# A minibinder for ribonuclease VapC

The binder covers a mostly helical surface of ribonuclease VapC from Burkholderiaceae, where hydrophobic side chains lie among charged and polar ones.

Target sequence: MTVAAPNRFAVDSNVVVYLFSNDAAKADKAEALMACERSNPVISTQVMNEVTLVVSRKMGLSWPEIESILEDVEVLCEVVPLTLEVHKEARRVAAHYGFRFYDSCIIAFALLNDCDVLYSEDMHHGQVIFDRLTVVNPFL

Starting binder, 65 residues: GIEEKRARLRALSTLIREIAKRTRRLEEEGADEEAIGASRKALLSSLRAYVATWMQLRDLIAAAQ

Modelled complex:
């Protein structure tokens, strides 16, 4: 717990999918950050794709059952589509910071959605982007 | 056992549907942040319970085969 509660925050797929895992400690931490009273977590349609794959592989559910779970995620989160604008911003982030391109896409998504914080397990904890976005690993 | 887990999944599914409807309604009505937050927290907790119960059922079925 090292970051003040953000006004608006994005959550990377590598955090969200812990809600659907047997790792109780990480699932608890993912749940706690996603239960923010002020705002819904912001997630991209790519995160929804990853949740879909995890749920279908782990649970073997029919499509209506999978759709029901995804609808619950849509109630819990603000889901925003990935756009060409995000891709263009990702190119700028990658060029400026030298991050891997997929990380730059996630960062660009958070930036264009006016997030203060991006929660992700796979990026440098505490990295500040353009003096606007802080990357936080919630599991440290 | 298996039938106990199936019954719990049905109960959780019903509960989740009701909480999801309540959460959407509260958000549409512009309810205060505390009420919306409590409803979202209950939904998230119930969804986790559903997933955990499903995984237990899957393991019980696999062990029975």
């Amino acid at each position: 717990m090292t970051v003040a509660a953000p006004n608006r925050f994005a959550v990377d797929s590598n955090v969200v999918v812990y809600l659907f895992s047997n790792d109780a400690a990480k699932a608890d931490k993912a749940e706690a950050l996603m239960a923010c009273e002020r705002s819904n977590p912001v997630i991209s349609t790519q995160v929804m794709n990853e949740v879909t794959l995890v749920v279908s592989r782990k649970m073997g559910l029919s499509w209506p059952e999978i759709e029901s779970i995804l609808e619950d995620v849509e109630v819990l989160c603000e889901v925003v589509p990935l756009t060409l604008e995000v891709h263009k911003e990702a190119r700028r982030v990658a060029a400026h910071y030298g991050f891997r391109f997929y990380d730059s896409c996630i960062i660009a998504f958070a930036l264009l959605n006016d997030c203060d914080v991006l929660y992700s397990e796979d990026m440098h904890h505490g990295q500040v982007i353009f003096d606007r976005l802080t990357v936080v690993n919630p599991f440290l | 056992g298996i039938e106990e887990k199936r019954a719990r999944l049905r109960a959780l599914s019903t509960l989740i549907r009701e909480i999801a409807k309540r959460t959407r309604r509260l958000e549409e009505e512009g309810a205060d942040e505390e009420a919306i937050g409590a409803s979202r927290k209950a939904l998230l907790s119930s969804l986790r319970a559903y997933v955990a119960t499903w995984m237990q059922l899957r393991d019980l079925i696999a062990a029975a085969q």

All structures and binding changes here are computed predictions, not measurements. Each design mutates the baseline, the best binder so far, which stays unless a replacement is stated. Mutated positions 16 to 24 lie on the binder's first helix, the others on its second.

## Arginine 40 to tyrosine

Problem: Does this mutation push predicted affinity up or down?

Solution: Down, sharply. Binder Arg40 hydrogen-bonds to target Asn40, while the tyrosine design has no reliable placement. A rigid ring may be a poor substitute for arginine's flexible reach.

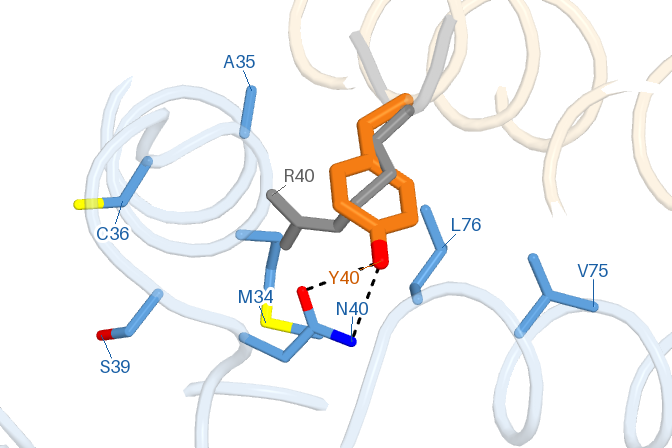
Arginine 40 (gray) to tyrosine (orange), with target residues in blue, including Asn40 and Leu76. Throughout, dashed lines are the polar contacts of just the one model drawn; the description keeps to bonds found in a majority of the models.

## Leucine 43 to phenylalanine

Problem: Classify the predicted effect on affinity: enhancing, neutral or detrimental?

Solution: Detrimental. The ring keeps leucine's contacts with target Val75 and Leu76 and adds Asp72, but binder Thr23 and Arg24 lose target Val75. The extra bulk may displace the first helix.

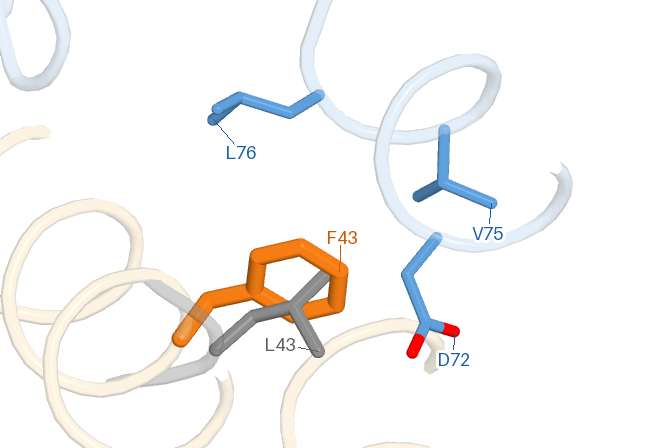
Leucine 43 to phenylalanine, with target Asp72, Val75 and Leu76.

## Arginine 40 to threonine, serine 45 to histidine

Problem: What's the likely effect of this pair?

Solution: A large predicted loss in binding. Threonine may be too short to reach target Asn40, and histidine enlarges a serine that only grazed target Glu31. With no dependable complex, the cause stays open.

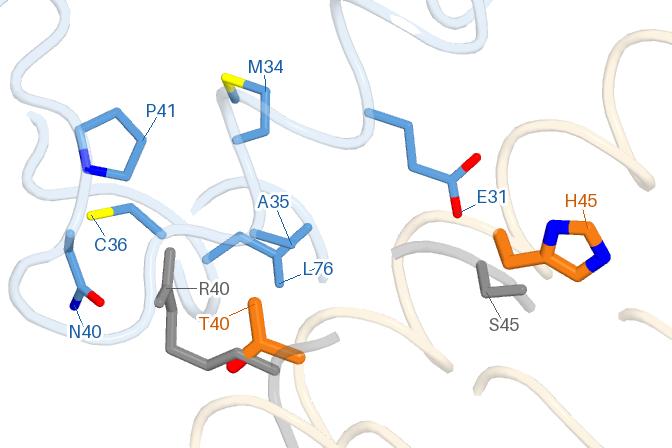
Arginine 40 to threonine and serine 45 to histidine, with target Glu31 and Asn40.

## Lysine 41 to glutamate

Problem: In your view, does modelled affinity rise or fall?

Solution: It falls steeply, and the docking becomes uncertain. Lysine only brushes target Glu31 and Ala35, so contacts explain little. Repulsion from nearby target acids is one possibility.

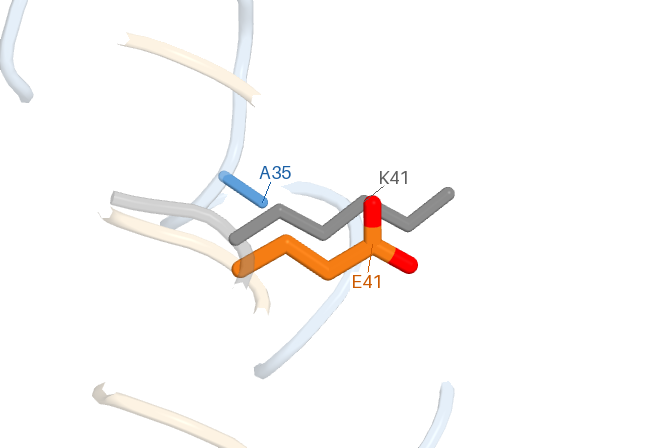
Lysine 41 to glutamate, with target Ala35.

## Leucine 44 to methionine, arginine 48 to asparagine

Problem: Is this pair enhancing, neutral or detrimental for computed affinity?

Solution: Strongly detrimental. Binder Leu44 nestles among target Leu19, Met34 and Leu76, while binder Arg48 forms salt bridges with target Asp28 and Glu31. The mutant finds no convincing position, perhaps because it alters that fit and removes the charge.

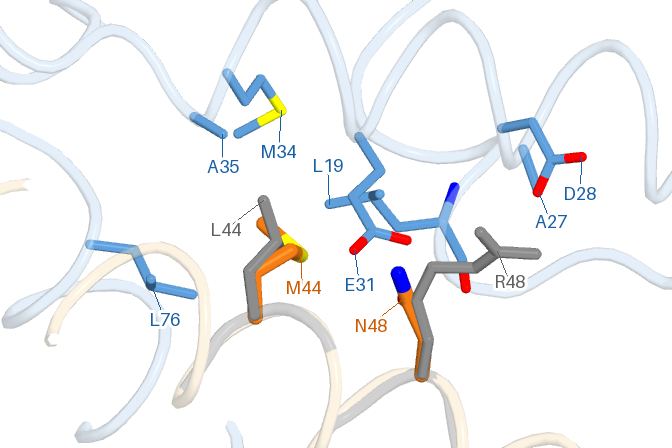
Leucine 44 to methionine and arginine 48 to asparagine, overlaid on the baseline pose with target Leu19, Asp28 and Glu31.

## Arginine 40 to valine, methionine 55 to threonine

Problem: What are these mutations likely to do?

Solution: Predicted binding drops greatly, with no trustworthy pose. Arginine reached target Asn40 and methionine lay against target Lys58. Either short, branched replacement may fail to span the gap.

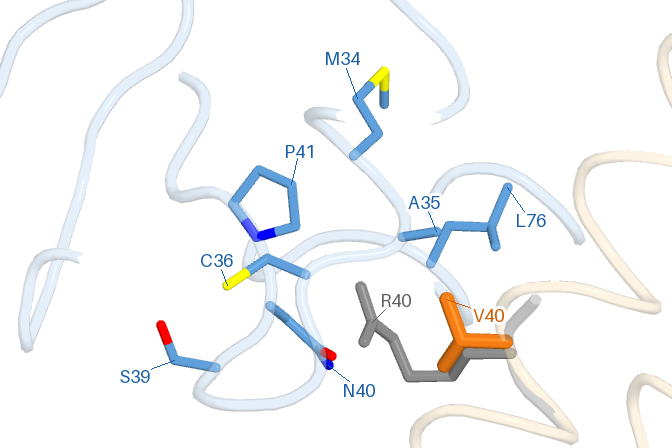
Arginine 40 to valine, with target Met34, Asn40 and Leu76.

## Alanine 20 to arginine

Problem: Would you expect affinity to go up or down?

Solution: Far up, in the prediction. Alanine scarcely meets the target, whereas arginine forms salt bridges with target Glu71 and Asp72, hydrogen-bonds to Ser68 and rests against Val75. Its length and charge seem to suit this acidic patch. Binder Lys41 also gains a salt bridge to target Glu37. This design becomes the baseline.

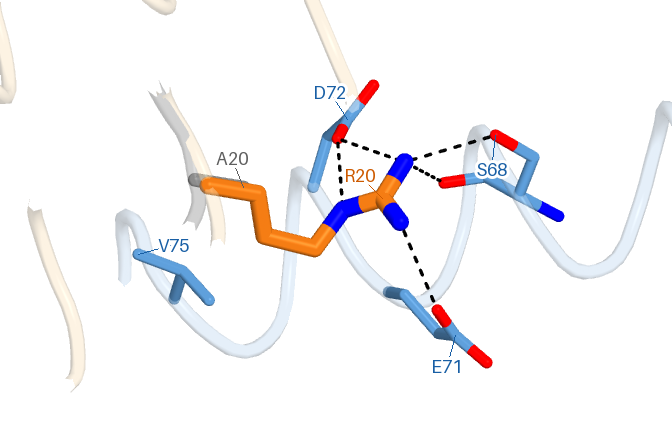
Alanine 20 to arginine, with target Ser68, Glu71, Asp72 and Val75.

## Tyrosine 50 to tryptophan, methionine 55 to asparagine

Problem: Classify the modelled effect on affinity: enhancing, neutral or detrimental?

Solution: Enhancing. Tyrosine only skimmed target Glu65 and Ile69, while the larger tryptophan settles against target Leu61. Asparagine trades methionine's packing against target Ser21 and Asn22 for a hydrogen bond to Asn22. Either mutation could be responsible, and both carry forward.

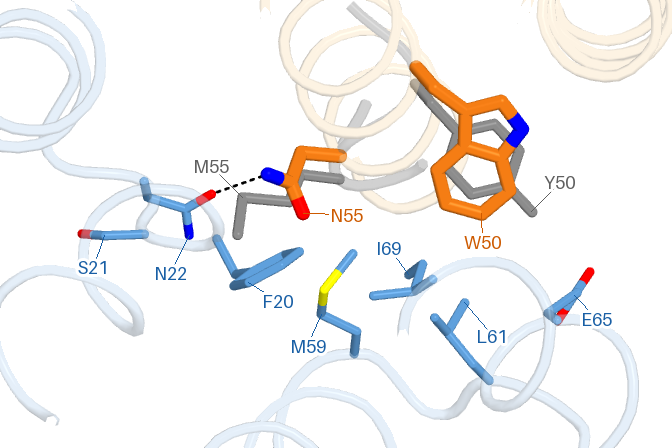
Tyrosine 50 to tryptophan and methionine 55 to asparagine, with target Asn22 and Leu61.

## Leucine 47 to asparagine

Problem: What's the likely effect here?

Solution: A loss in predicted binding. The side chain leaves target Phe20 and hydrogen-bonds to target Asp72. That polar contact apparently cannot make up for the hydrophobic packing.

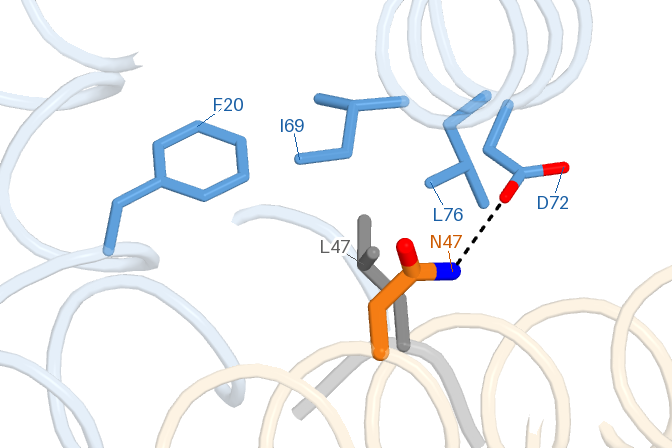
Leucine 47 to asparagine, with target Phe20 and Asp72.

## Leucine 43 to threonine, tryptophan 50 to leucine

Problem: Does this pair move computed affinity up or down?

Solution: Far down, leaving no reliable docking. Both side chains shrink, which probably thins the packing of binder position 43 against target Val75 and Leu76, and of position 50 against target Leu61.

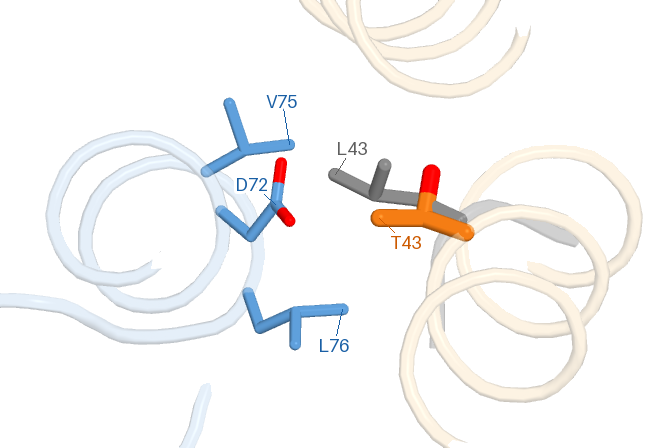
Leucine 43 to threonine, with target Asp72, Val75 and Leu76.

## Leucine 47 to isoleucine

Problem: Is this enhancing, neutral or detrimental for predicted affinity?

Solution: Detrimental. Like asparagine, isoleucine exchanges target Phe20 for Asp72, which binder Leu43 no longer touches. Isoleucine is also hydrophobic, so shape seems to matter here.

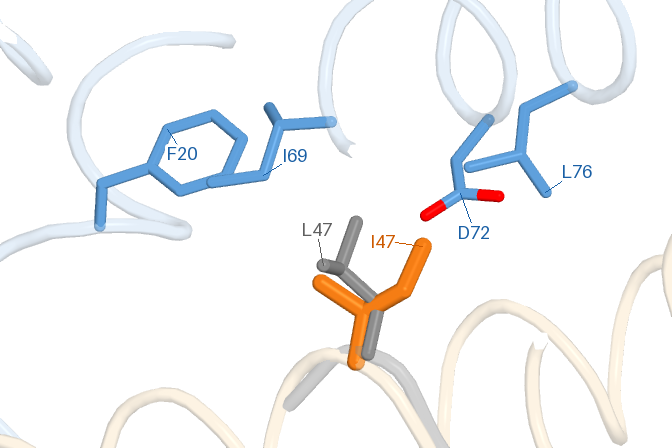
Leucine 47 to isoleucine, with target Phe20 and Asp72.

## Arginine 40 to asparagine, leucine 47 to tryptophan

Problem: What outcome is likely?

Solution: A large loss in modelled binding. The binder docks differently, with position 40 leaving target Asn40, Val75 and Leu76 for Met59. Tryptophan still touches target Phe20, so that contact alone appears insufficient.

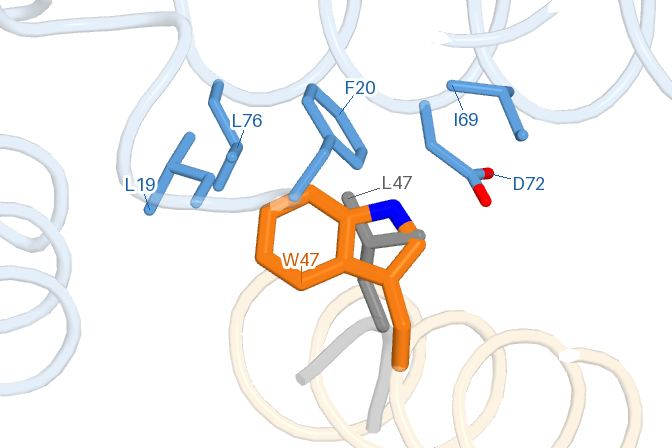
Leucine 47 to tryptophan, with target Leu19, Phe20 and Leu76.

## Arginine 40 to serine, lysine 41 to isoleucine

Problem: Which way does predicted affinity go?

Solution: Down, by a lot. Arginine's hydrogen bond to the target Val75 backbone disappears, as does lysine's contact with target Ala35. Neither shorter replacement touches the target consistently.

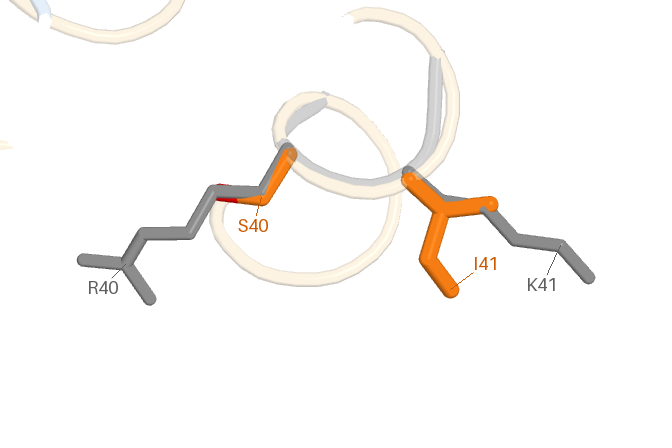
Arginine 40 to serine and lysine 41 to isoleucine, with the binders superimposed.

## Arginine 20 to asparagine, asparagine 55 to tyrosine

Problem: Classify the computed effect on affinity: enhancing, neutral or detrimental?

Solution: Enhancing. Binder position 20 gives up its salt bridges but hydrogen-bonds to target Asp72 and the Glu71 backbone. Tyrosine replaces the bond to target Asn22 with one to the Phe20 backbone and spreads across Ser21, Asn22 and Met59. That broader contact may help, though neither mutation is tested alone. Both enter the baseline.

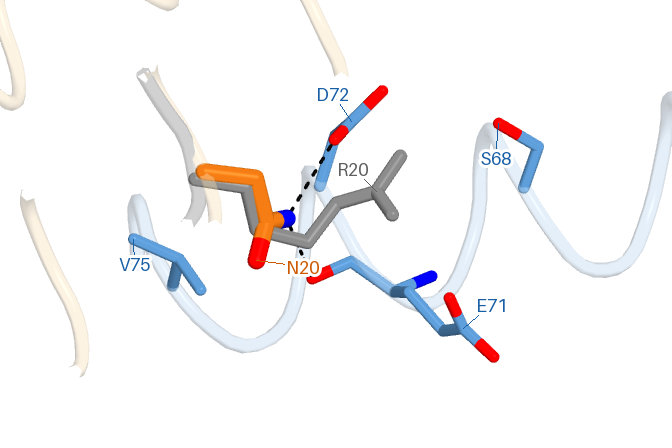
Arginine 20 to asparagine, with target Glu71 and Asp72.

## Arginine 58 to lysine

Problem: What's the likely effect of this mutation?

Solution: No real change in predicted binding. Arginine only grazes target Asn22, and lysine keeps the charge without a lasting contact, so little seems at stake. The baseline keeps arginine.

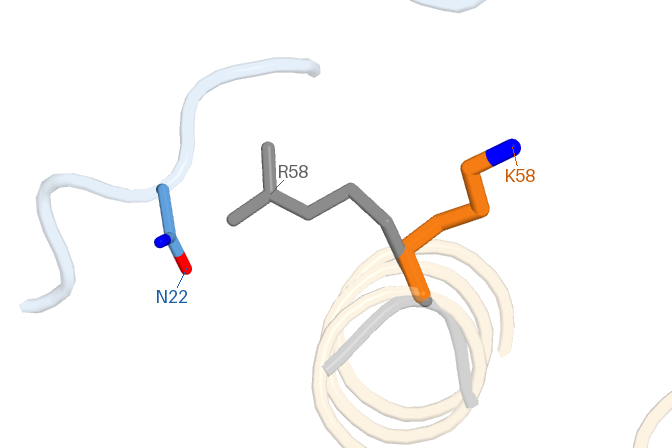
Arginine 58 to lysine, with target Asn22.

## Glutamate 34 to tyrosine, leucine 43 to tryptophan

Problem: Do you think modelled affinity goes up or down?

Solution: Down, heavily. Binder position 34, previously free, now meets target Glu37. Tryptophan hydrogen-bonds to target Asp72 but loses Val75, and binder Asn20 and Arg24 lose their bonds to target Glu71. As with phenylalanine, bulk at 43 may disturb the first helix.

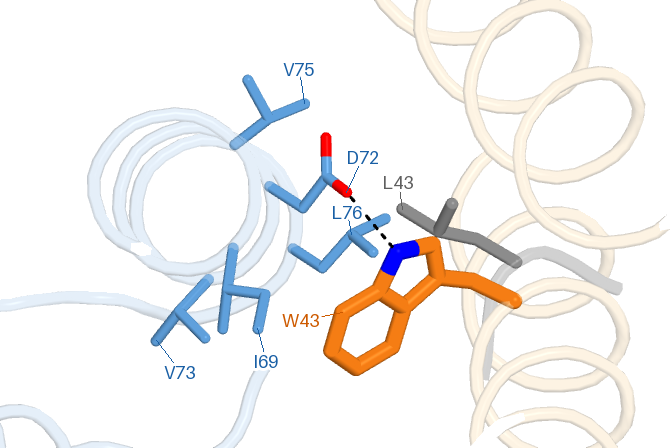
Leucine 43 to tryptophan, with target Asp72, Val75 and Leu76.

## Isoleucine 16 to lysine, tyrosine 55 to glutamine

Problem: Are these mutations enhancing, neutral or detrimental for predicted affinity?

Solution: Severely detrimental. The binder adopts another pose: position 16 moves from near target Asp72 to a salt bridge with Glu31, and position 55 leaves the target's Phe20 region for Val75. Either mutation might drive the rearrangement.

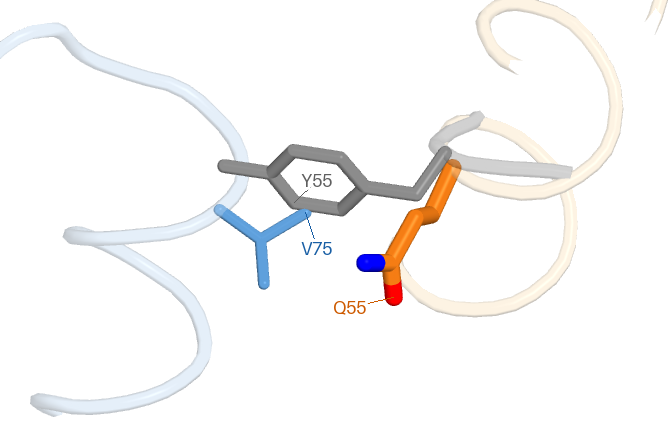
Tyrosine 55 to glutamine, in an overlay with target Val75.

## Asparagine 20 to arginine, tyrosine 55 to histidine

Problem: What is this pair likely to do?

Solution: Computed binding falls sharply. The binder shifts, taking position 20 from the acidic patch to the backbone of target Leu19 and Ser21, and position 55 to target Val75. An earlier baseline differs only in having asparagine at 55, which casts suspicion on histidine.

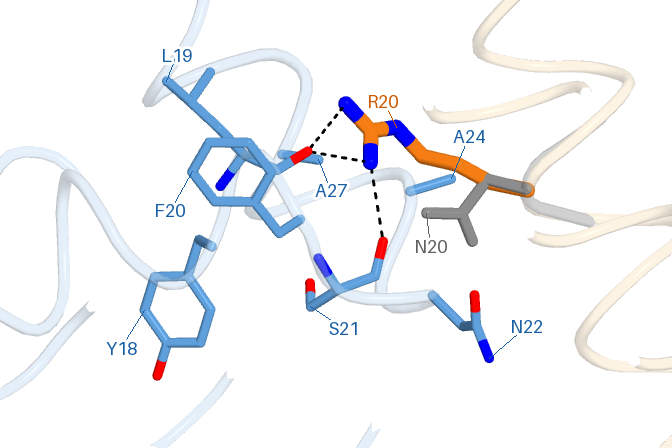
Asparagine 20 to arginine, in an overlay with target Leu19, Ser21 and Ala27.

## Asparagine 20 to glutamate, arginine 24 to proline

Problem: Do these mutations push predicted affinity up or down?

Solution: Down. Glutamate puts negative charge beside target Glu71 and Asp72, where asparagine made hydrogen bonds. Proline loses arginine's contacts with target Glu71 and Val75 and may strain the helix. Both could contribute.

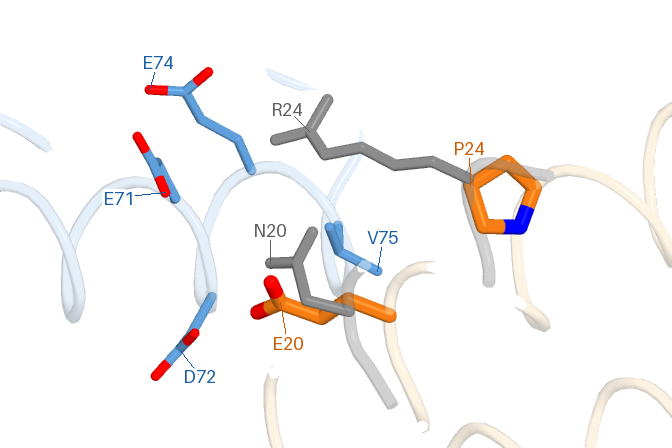
Asparagine 20 to glutamate and arginine 24 to proline, with target Glu71, Asp72 and Val75.

## What this target wants from a binder

The best design carries alanine 20 to asparagine, tyrosine 50 to tryptophan and methionine 55 to tyrosine. It is predicted to bind far better than the start, with a confidently modelled interface.

Final sequence: GIEEKRARLRALSTLIREINKRTRRLEEEGADEEAIGASRKALLSSLRAWVATWYQLRDLIAAAQ

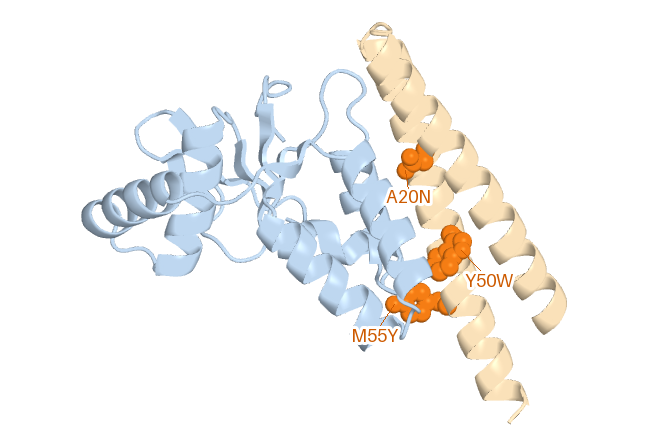
The final complex, with the target pale blue, the binder pale orange and side chains changed from the start as orange spheres.

The predictions favor a hydrophobic face on the second helix. Binder Leu43 and Leu44 cover target Val75, Leu76, Leu19 and Met34; binder Leu47 and Val51 meet target Phe20; and binder Trp50, Trp54 and Tyr55 gather around target Met59 and Leu61.

Around that face, they favor arginine at binder position 40 for its reach, arginine at 48 opposite target Asp28 and Glu31, and a hydrogen-bond donor, asparagine or arginine, at 20 opposite target Glu71 and Asp72. Binder position 58 accepts arginine or lysine.

They disfavor aromatic bulk at binder position 43, asparagine or isoleucine at 47, glutamate at 41 and every tested replacement of Arg40, though most of those come in pairs. On paired evidence alone, they also discourage glutamate at 20, proline at 24, and glutamine or histidine at 55.